Mutating a minibinder against a Corynebacterium methyltransferase

The target, a class I SAM-dependent methyltransferase from Corynebacterium or one domain of it: MYKLVPKSLTLEARKKAQQHIEAYLRNEPRPRLHLGVGPIILPGWINSDVSPLHRDIITIDATEPLPFPENSLEAVFCEHLIEHLPFTAGQTMIAEVFRVLRPGSIFRLSTPDLQRLRELLVNDRDEVPEKYVRVINSTFGEDLCGRDPAFTLNSSFCDYGHIFLYTREVLQRAFETEGFNSLSWTMPFVSEHELLTGLEDHGRLLGDERLNSFECMVLEGSKPSKG

The starting design, a minibinder of 93 residues: GPPSEEEIIRFVRDLAEPGGPSRNVLRAMLEAADHIDDADDQVDAILDNYEVESDDDDDDDDDRERVRELLAEILRLLKRSPSFREFLRRALR

Predicted structure:
């Protein structure tokens, strides 16, 4: 029986990771954190995941205190991570992101939109939702699933390690509760903030960006400026 | 020799143990499958971040090399076999 044990659990490895973070903060005028990156590395960002696939990804558990001083980051980006966390752990993450962001700086988050998924439960679907059902259901074998959205929704709740799916109202309230303001609902790739444009990659996983734009919601929230 | 189907299945089930430290690695591999160009390079990158432990502590180098071979074959299967993707998805449910 084999186990893969993260090297990052040692005190020595944690010290080395912290030294790398400190050097980045000293040398990068616009420090940026990418949480839950999977295989996706954004140049110029601290890329982090609880299960890193590359030596350039720092091990960070988003459910624990983030290894950054308060008010130290100019942006945080999180694509399709929060739905893998229990609801209360997700709130802890949002609170920690708020803490580490500089005043006036932005948290950008994307996650599946439960209300959009609910809309799949109809007899006639437009082209993009219909393709979404076909793509998701193909992972079950087409002979068994057909185009029944029941399989699509059950995949969203039960597969990929999804634990809690958000509605816009729940996500907005979560941001507001932790102190974010100036909330802006946007689309993948689109932001008024130059550091946050063009970042998403989830549509590549789906094979069609229209499917990503259908299923997900993207929220930006600001940490209030002092004053 | 190359890992057998039985050995791969057992390895996946061992790593997918709920609450275990290895489960997230398998999930990350499943999510990244379409982004991986070279399985051997990807496994090397994974093992830079992880120690291999086994029930038998006698030969860490052989265990690490065997785990390397198993992970590489899993990544290759994820790229080419929809049924293997389904198996892994079920194991991680």
């Amino acid at each position: 029986m084999y186990k893969l044990v993260p090297k990052s659990l040692t005190l020595e490895a944690r010290k080395k990771a912290q030294q790398h973070i400190e050097a980045y903060l000293r040398n990068e005028p616009r420090p940026r954190l990418h949480l839950g990156v999977g295989p996706i590395i954004l140049p110029g960002w601290i890329n982090s995941d609880v299960s890193p696939l590359h030596r350039d990804i720092i091990t960070i558990d988003a459910t624990e205190p983030l290894p950054f001083p308060e008010n130290s980051l100019e942006a945080v980006f999180c694509e399709h991570l929060i739905e893998h966390l229990p609801f209360t752990a997700g709130q802890t993450m949002i609170a920690e992101v708020f803490r580490v962001l500089r005043p006036g700086s932005i948290f950008r988050l994307s996650t599946p939109d439960l209300q959009r998924l609910r809309e799949l439960l109809v007899n006639d679907r437009d082209e993009v939702p219909e393709k979404y059902v076909r793509v998701i259901n193909s992972t079950f074998g087409e002979d068994l699933c057909g185009r029944d959205p029941a399989f699509t929704l059950n995949s969203s709740f039960c597969d990929y390690g999804h634990i809690f799916l958000y509605t816009r109202e729940v996500l907005q309230r979560a941001f507001e509760t932790e102190g974010f303001n100036s909330l802006s609902w946007t689309m993948p790739f689109v932001s008024e903030h130059e550091l946050l444009t063009g970042l998403e990659d989830h549509g590549r996983l789906l094979g069609d960006e229209r499917l990503n734009s259908f299923e997900c919601m993207v929220l930006e929230g600001s940490k209030p400026s002092k004053g | 020799g190359p890992p057998s189907e039985e050995e791969i299945i057992r390895f996946v089930r061992d790593l997918a143990e709920p609450g275990g430290p290895s489960r997230n690695v398998l999930r990350a591999m499943l999510e990244a499958a379409d982004h991986i160009d070279d399985a051997d390079d990807q496994v090397d990158a994974i093992l830079d971040n992880y120690e291999v432990e086994s029930d038998d502590d006698d030969d860490d180098d052989d265990d690490r090399e065997r785990v390397r071979e198993l992970l590489a074959e899993i990544l290759r299967l994820l790229k080419r076999s929809p049924s293997f993707r389904e198996f892994l998805r079920r194991a991680l449910r």

The site included the target's N-terminal segment, M1 to K7, its loop from P52 to R55, and a patch around P39 and R204. The binder paired its strand with the first and set its second and third helices against the others. All structures and outcomes here come from computational prediction, and real binding may differ.

Mutations always refer to the binder. Each trial was made on the running best and compared with it, beginning with the starting design.

Trial 1 combined Y50L and V52E and ranked worse. In the binder's strand, Y50 had rested on target L4, V5 and P6, while V52 grazed target Y2 to L4. The mutant could not be placed reliably. Removing a ring and adding a charge beside this largely nonpolar segment could each have hurt.

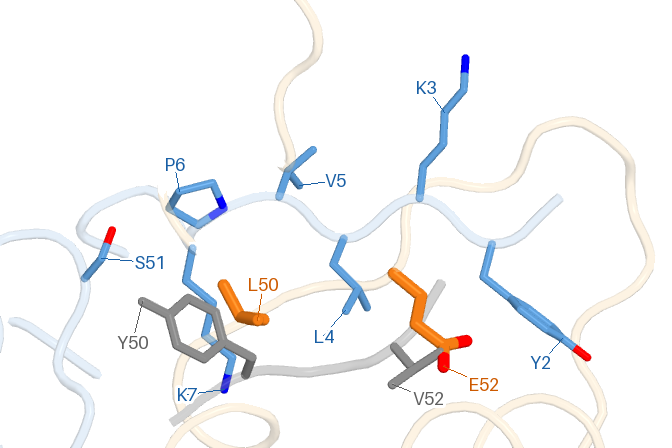
Y50L and V52E near target Y2 to K7, with old side chains in gray, new ones in orange and target residues in blue. The close-ups each come from a single predicted structure, whose polar contacts are dashed; the text goes by what most predictions agree on, which may be fewer bonds.

Trial 2, Y50F alone, left the ranking about the same. Phenylalanine keeps the ring that lay on target L4 to P6 and drops only the hydroxyl. The binding position was again uncertain, so the tie says little about that hydroxyl.

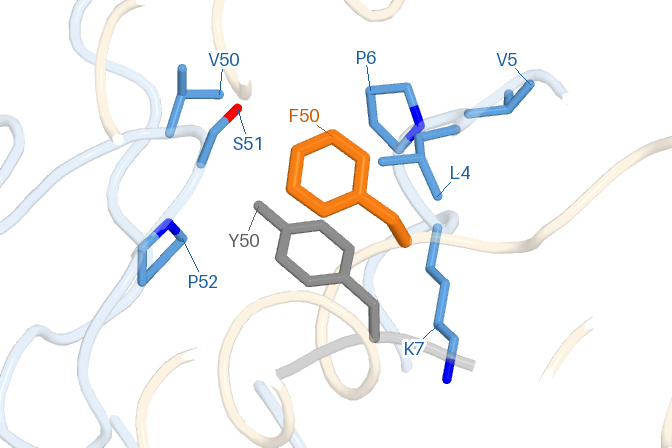
Y50F near target L4 to K7 and V50 to P52.

F11L, E17R and A32N, in trial 3, also ranked level. Binder F11 had leaned on target Y2, E17 had brushed target M1, and A32 had sat against target P39. No dependable arrangement emerged to show what their replacements did. The starting design remained the running best.

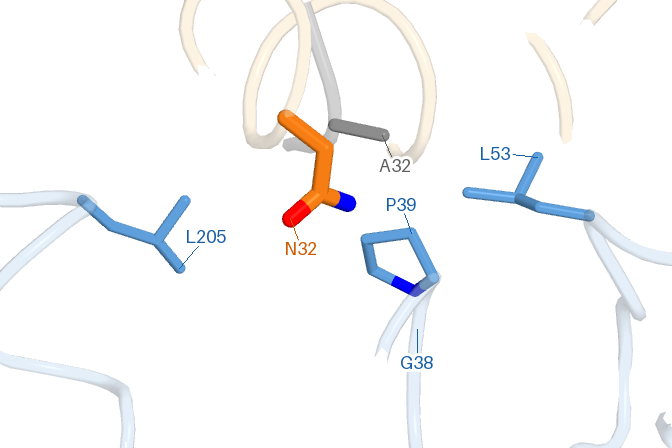
A32N near target G38, P39, L53 and L205.

Trial 4 brought together E17R, Q42V and N49H, and was predicted to improve binding. Binder R17 settled against target M1. In the third helix, V42 traded glutamine's hydrogen bond to the backbone of target L53 for nonpolar packing, a natural match for leucine. Binder H49 kept the backbone pairing with target K7 and the contact with P52, but lacked asparagine's bond to the target H54 backbone. Credit could not be divided, and all three mutations were carried forward.

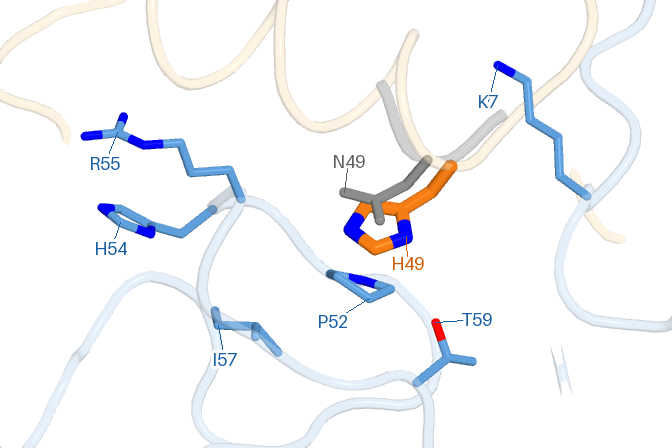
N49H near target K7, P52, H54, R55, I57 and T59.

With H35D, H49N and E86R, trial 5 ranked worse. Binder H35 had lain against target P39, R204 and L205 and hydrogen-bonded to D201. Aspartate formed a salt bridge with target R204, but gave up the packing and put a negative charge near target D201, plausibly a poor exchange. Binder N49 found a hydrogen bond to target T59, while R86 lost glutamate's contact with target F140.

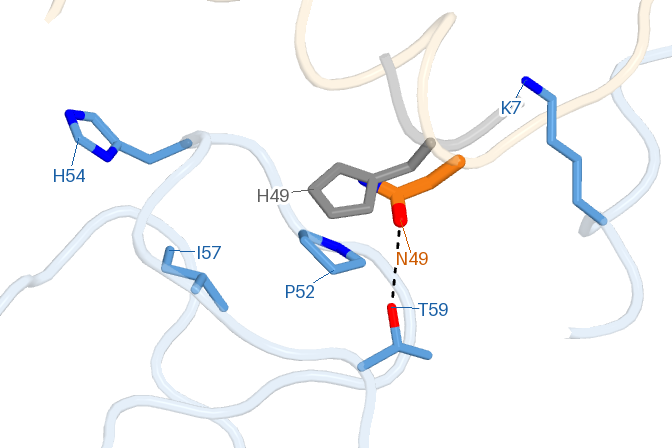
H49N near target K7, P52, H54, I57 and T59.

Trial 6 paired E31H with D63K and was predicted to impair binding. Binder E31 had skimmed target H84, Y160 and L205, whereas histidine only just reached L205. In the fourth helix, K63 largely lost aspartate's contact with target Y2, and binder R66 left that ring too. Thinner cover over the tyrosine may have contributed.

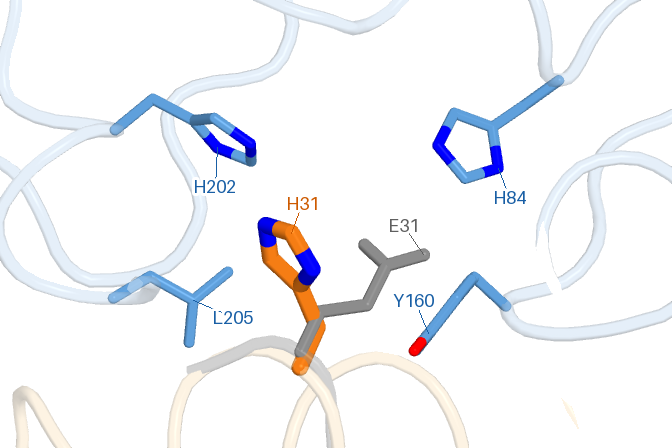
E31H near target H84, Y160, H202 and L205.

H35L, alone in trial 7, ranked better and joined the running best. Leucine preserved this second-helix position's packing against target P39, R204 and L205, without the hydrogen bond to target D201. Proline, leucine and the hydrocarbon stem of arginine make a greasy surface, which apparently suited a nonpolar partner. That reading also fits the earlier result with aspartate.

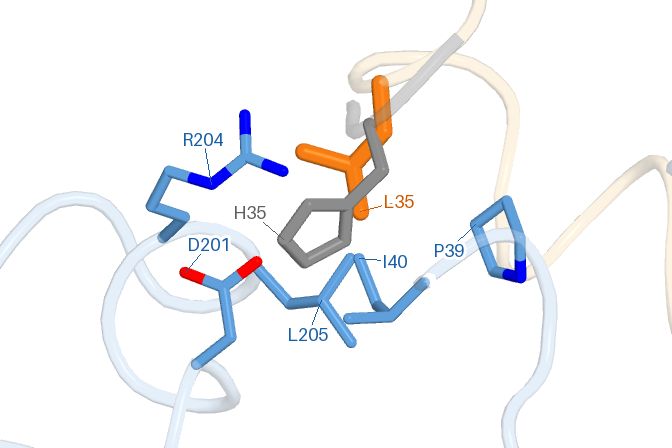
H35L near target P39, I40, D201, R204 and L205.

Trial 8 introduced R27P and ranked far worse. Binder R27 had made only glancing contact with target Y160 and G161, yet the mutant had no trustworthy placement. Proline lacks the backbone hydrogen that a helix needs, so it probably distorted the second helix, which carries much of the interface.

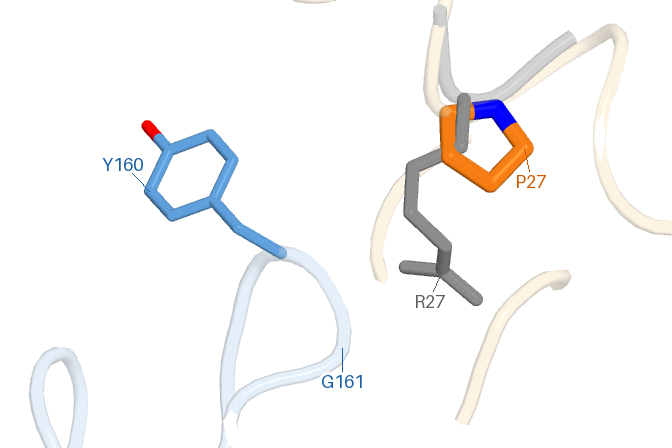
R27P near target Y160 and G161.

In trial 9, F11L, H49N and S83A together ranked worse. Binder L11 still met target Y2, though without an aromatic ring, and position 83 had no lasting target contact either way. Binder N49 lost the hydrogen bond that histidine by then made to the backbone of target I57. Both reversions to asparagine had now accompanied a decline, which suggests a preference for histidine, although neither was tested alone.

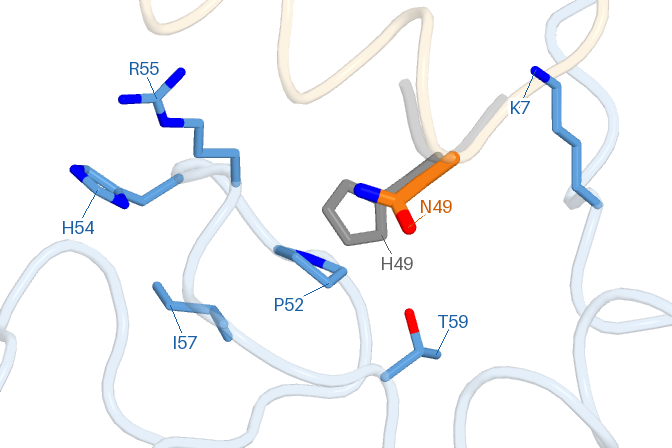
H49N near target K7, P52, H54, R55, I57 and T59.

Predicted binding improved with E31N and R80S in trial 10. Binder E31 had been only loosely near target L205, but N31 nestled against target Y160 and hydrogen-bonded to its backbone. A short, neutral amide can donate such a bond, as glutamate cannot, and perhaps fits where the bulkier histidine did not. Position 80 stayed clear of the target, making N31 the likelier contributor. Both mutations were kept.

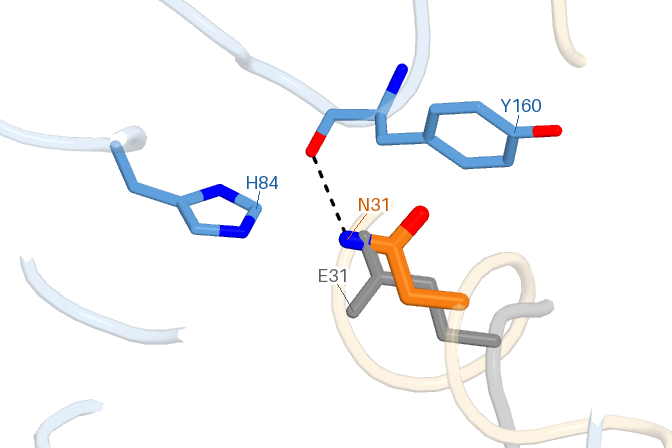
E31N near target H84 and Y160.

Trial 11 tested P18A and A45G, which ranked better. In the first helix, A18 came just within reach of target K3, while G45 in the third loosened alanine's packing on target L53 and H54. These contacts do not explain the gain. Elsewhere, binder L15 met target K3, I36 met target P39, and the L35 backbone bonded to target R204, so the binder may have settled differently. This design became the running best.

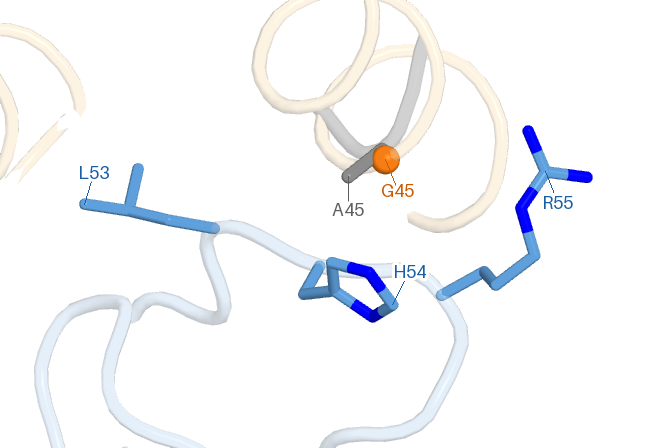
A45G near target L53, H54 and R55.

E7D and N24Q made no appreciable difference in trial 12. Binder position 7 remained away from the target, and the longer Q24 merely brushed target V50 as well as the S51 that asparagine had approached.

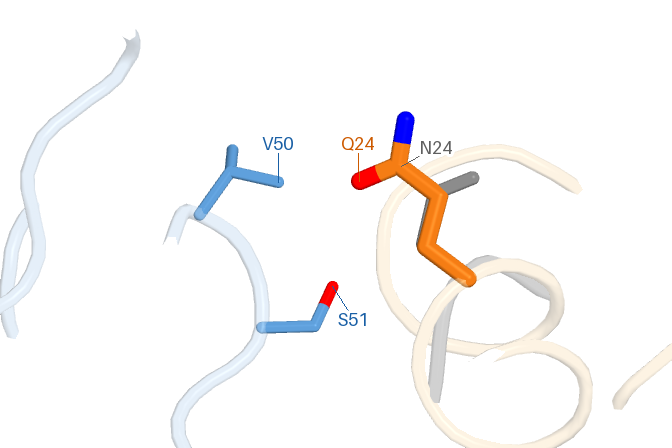
N24Q near target V50 and S51.

Trial 13 joined E7D to D41E and ranked about the same. The extra methylene let binder E41, in the third helix, rest on target H54, which aspartate had scarcely reached. The added contact brought no evident benefit.

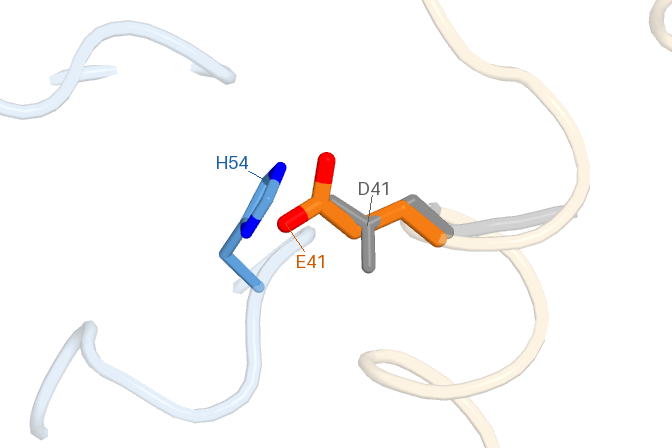
D41E near target H54.

For L30Y and A32N, in trial 14, the ranking again held steady. In the second helix, Y30 lay against target Y160, whereas leucine had lain against target F140, exchanging one aromatic partner for another. Binder N32 kept alanine's contact with target P39 and extended to L53.

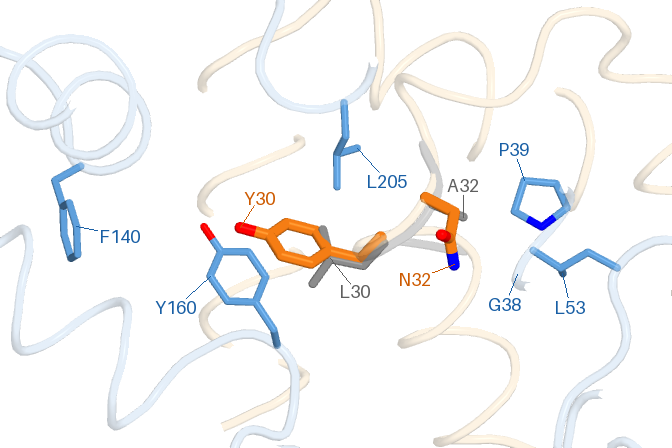
A32N and L30Y near target P39, L53, F140 and Y160.

Trial 15, D37E with H49Y, ranked far worse. Binder E37 retained its loop's salt bridge to target R204. Binder Y49 added packing on target R55 and I57, and bonded to their backbones where histidine had bonded to those of H54 and I57. However, binder D48 lost its packing on target R55, and L35 its backbone bond to target R204. The larger ring or the longer acid may have displaced neighbors, but the contacts do not readily account for so large a fall.

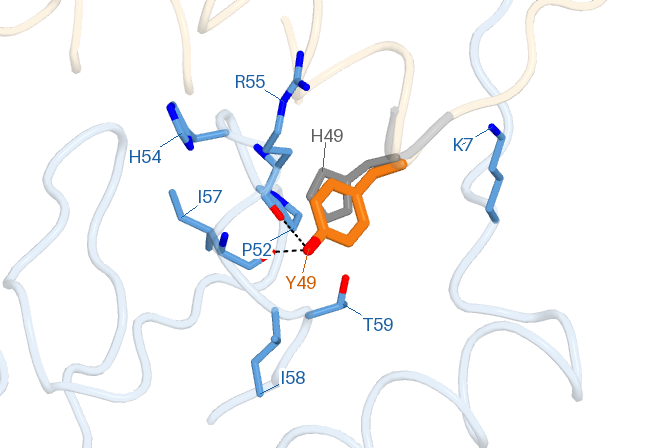
H49Y near target K7, P52, H54, R55 and I57 to T59.

On its own in trial 16, N24Q left predicted binding essentially unchanged. Like asparagine, glutamine only skirted target S51, as might be expected of similar amides at the rim of an interface.

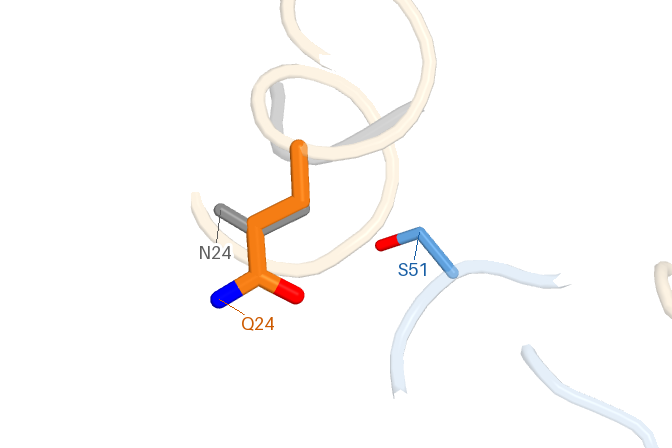
N24Q near target S51.

Trial 17 isolated A32N and ranked on a par with the running best. Asparagine again reached target L53 as well as P39, perhaps offsetting the extra contact by bringing a polar group to a nonpolar spot. The tie also implied that L30Y had mattered little.

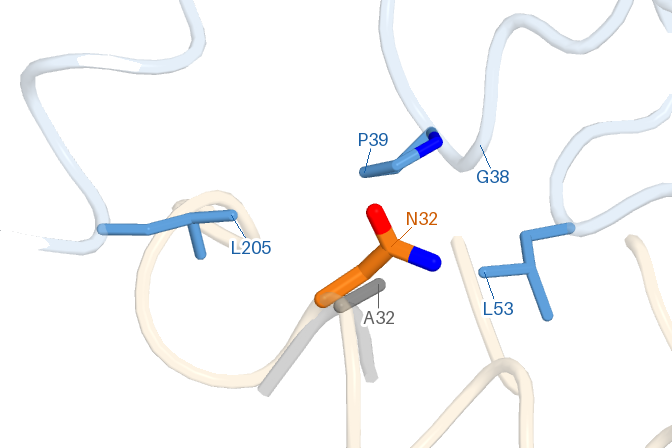
A32N near target G38, P39, L53 and L205.

Trial 18 combined I8A, D60P and E86R, with no real change in rank. Binder positions 8 and 60 had no persistent target contact before or after. In the fifth helix, R86 lost glutamate's contact with target F140, and binder L30 and R85 also left that ring, suggesting that this packing was dispensable.

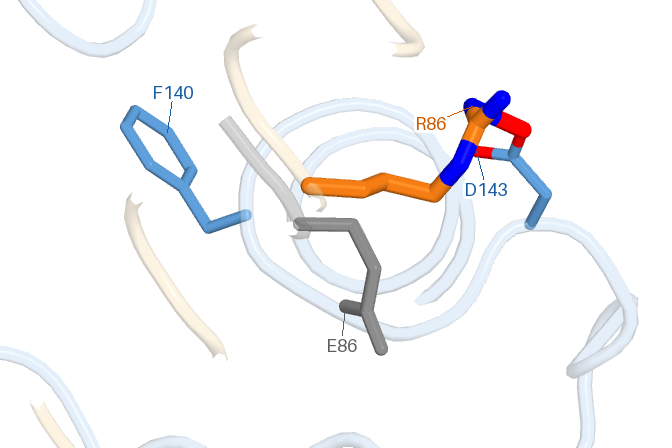
E86R near target F140 and D143.

The overall best was the design from trial 11, carrying E17R, P18A, E31N, H35L, Q42V, A45G, N49H and R80S. It ranked far better than the start, and its interface was predicted with confidence.

Its sequence: GPPSEEEIIRFVRDLARAGGPSRNVLRAMLNAADLIDDADDVVDGILDHYEVESDDDDDDDDDRERVRELLAEILRLLKSSPSFREFLRRALR

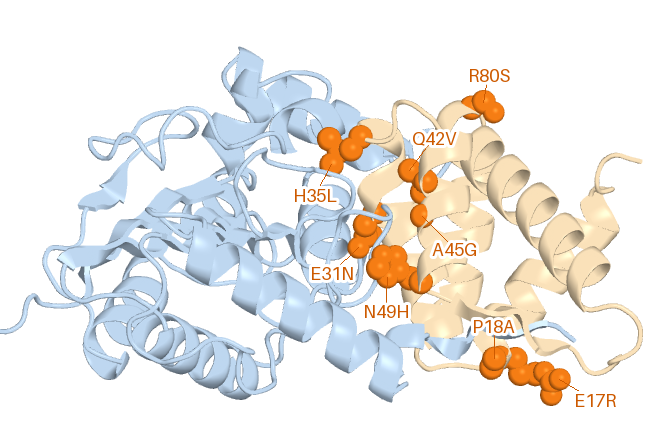
The whole final complex, with the target in pale blue, the binder in pale orange and side chains that differ from the start as orange spheres.

The predictions favor a binder that pairs its backbone, from positions 49 to 55, with target M1 to K7. In the modelled complex, binder Y50 covers target L4 to P6, while F11, V52, D63, V67 and L70 surround target Y2. The best-supported side-chain preference is leucine at binder position 35, against target P39, I40, R204 and L205. With less certainty, because they arrived alongside other mutations, the predictions favor asparagine at 31 for target Y160, valine at 42 for target L53, and histidine at 49 beside target P52. Binder D37, D44 and D48 supply acidic partners for target R204 and R55.

Proline at binder position 27 is strongly disfavored. Designs with aspartate at 35, asparagine or tyrosine at 49, or the pairs Y50L with V52E and E31H with D63K also ranked worse, though the blame could not be assigned to single mutations. Extra reach at binder positions 24, 32 and 41 offered no predicted advantage.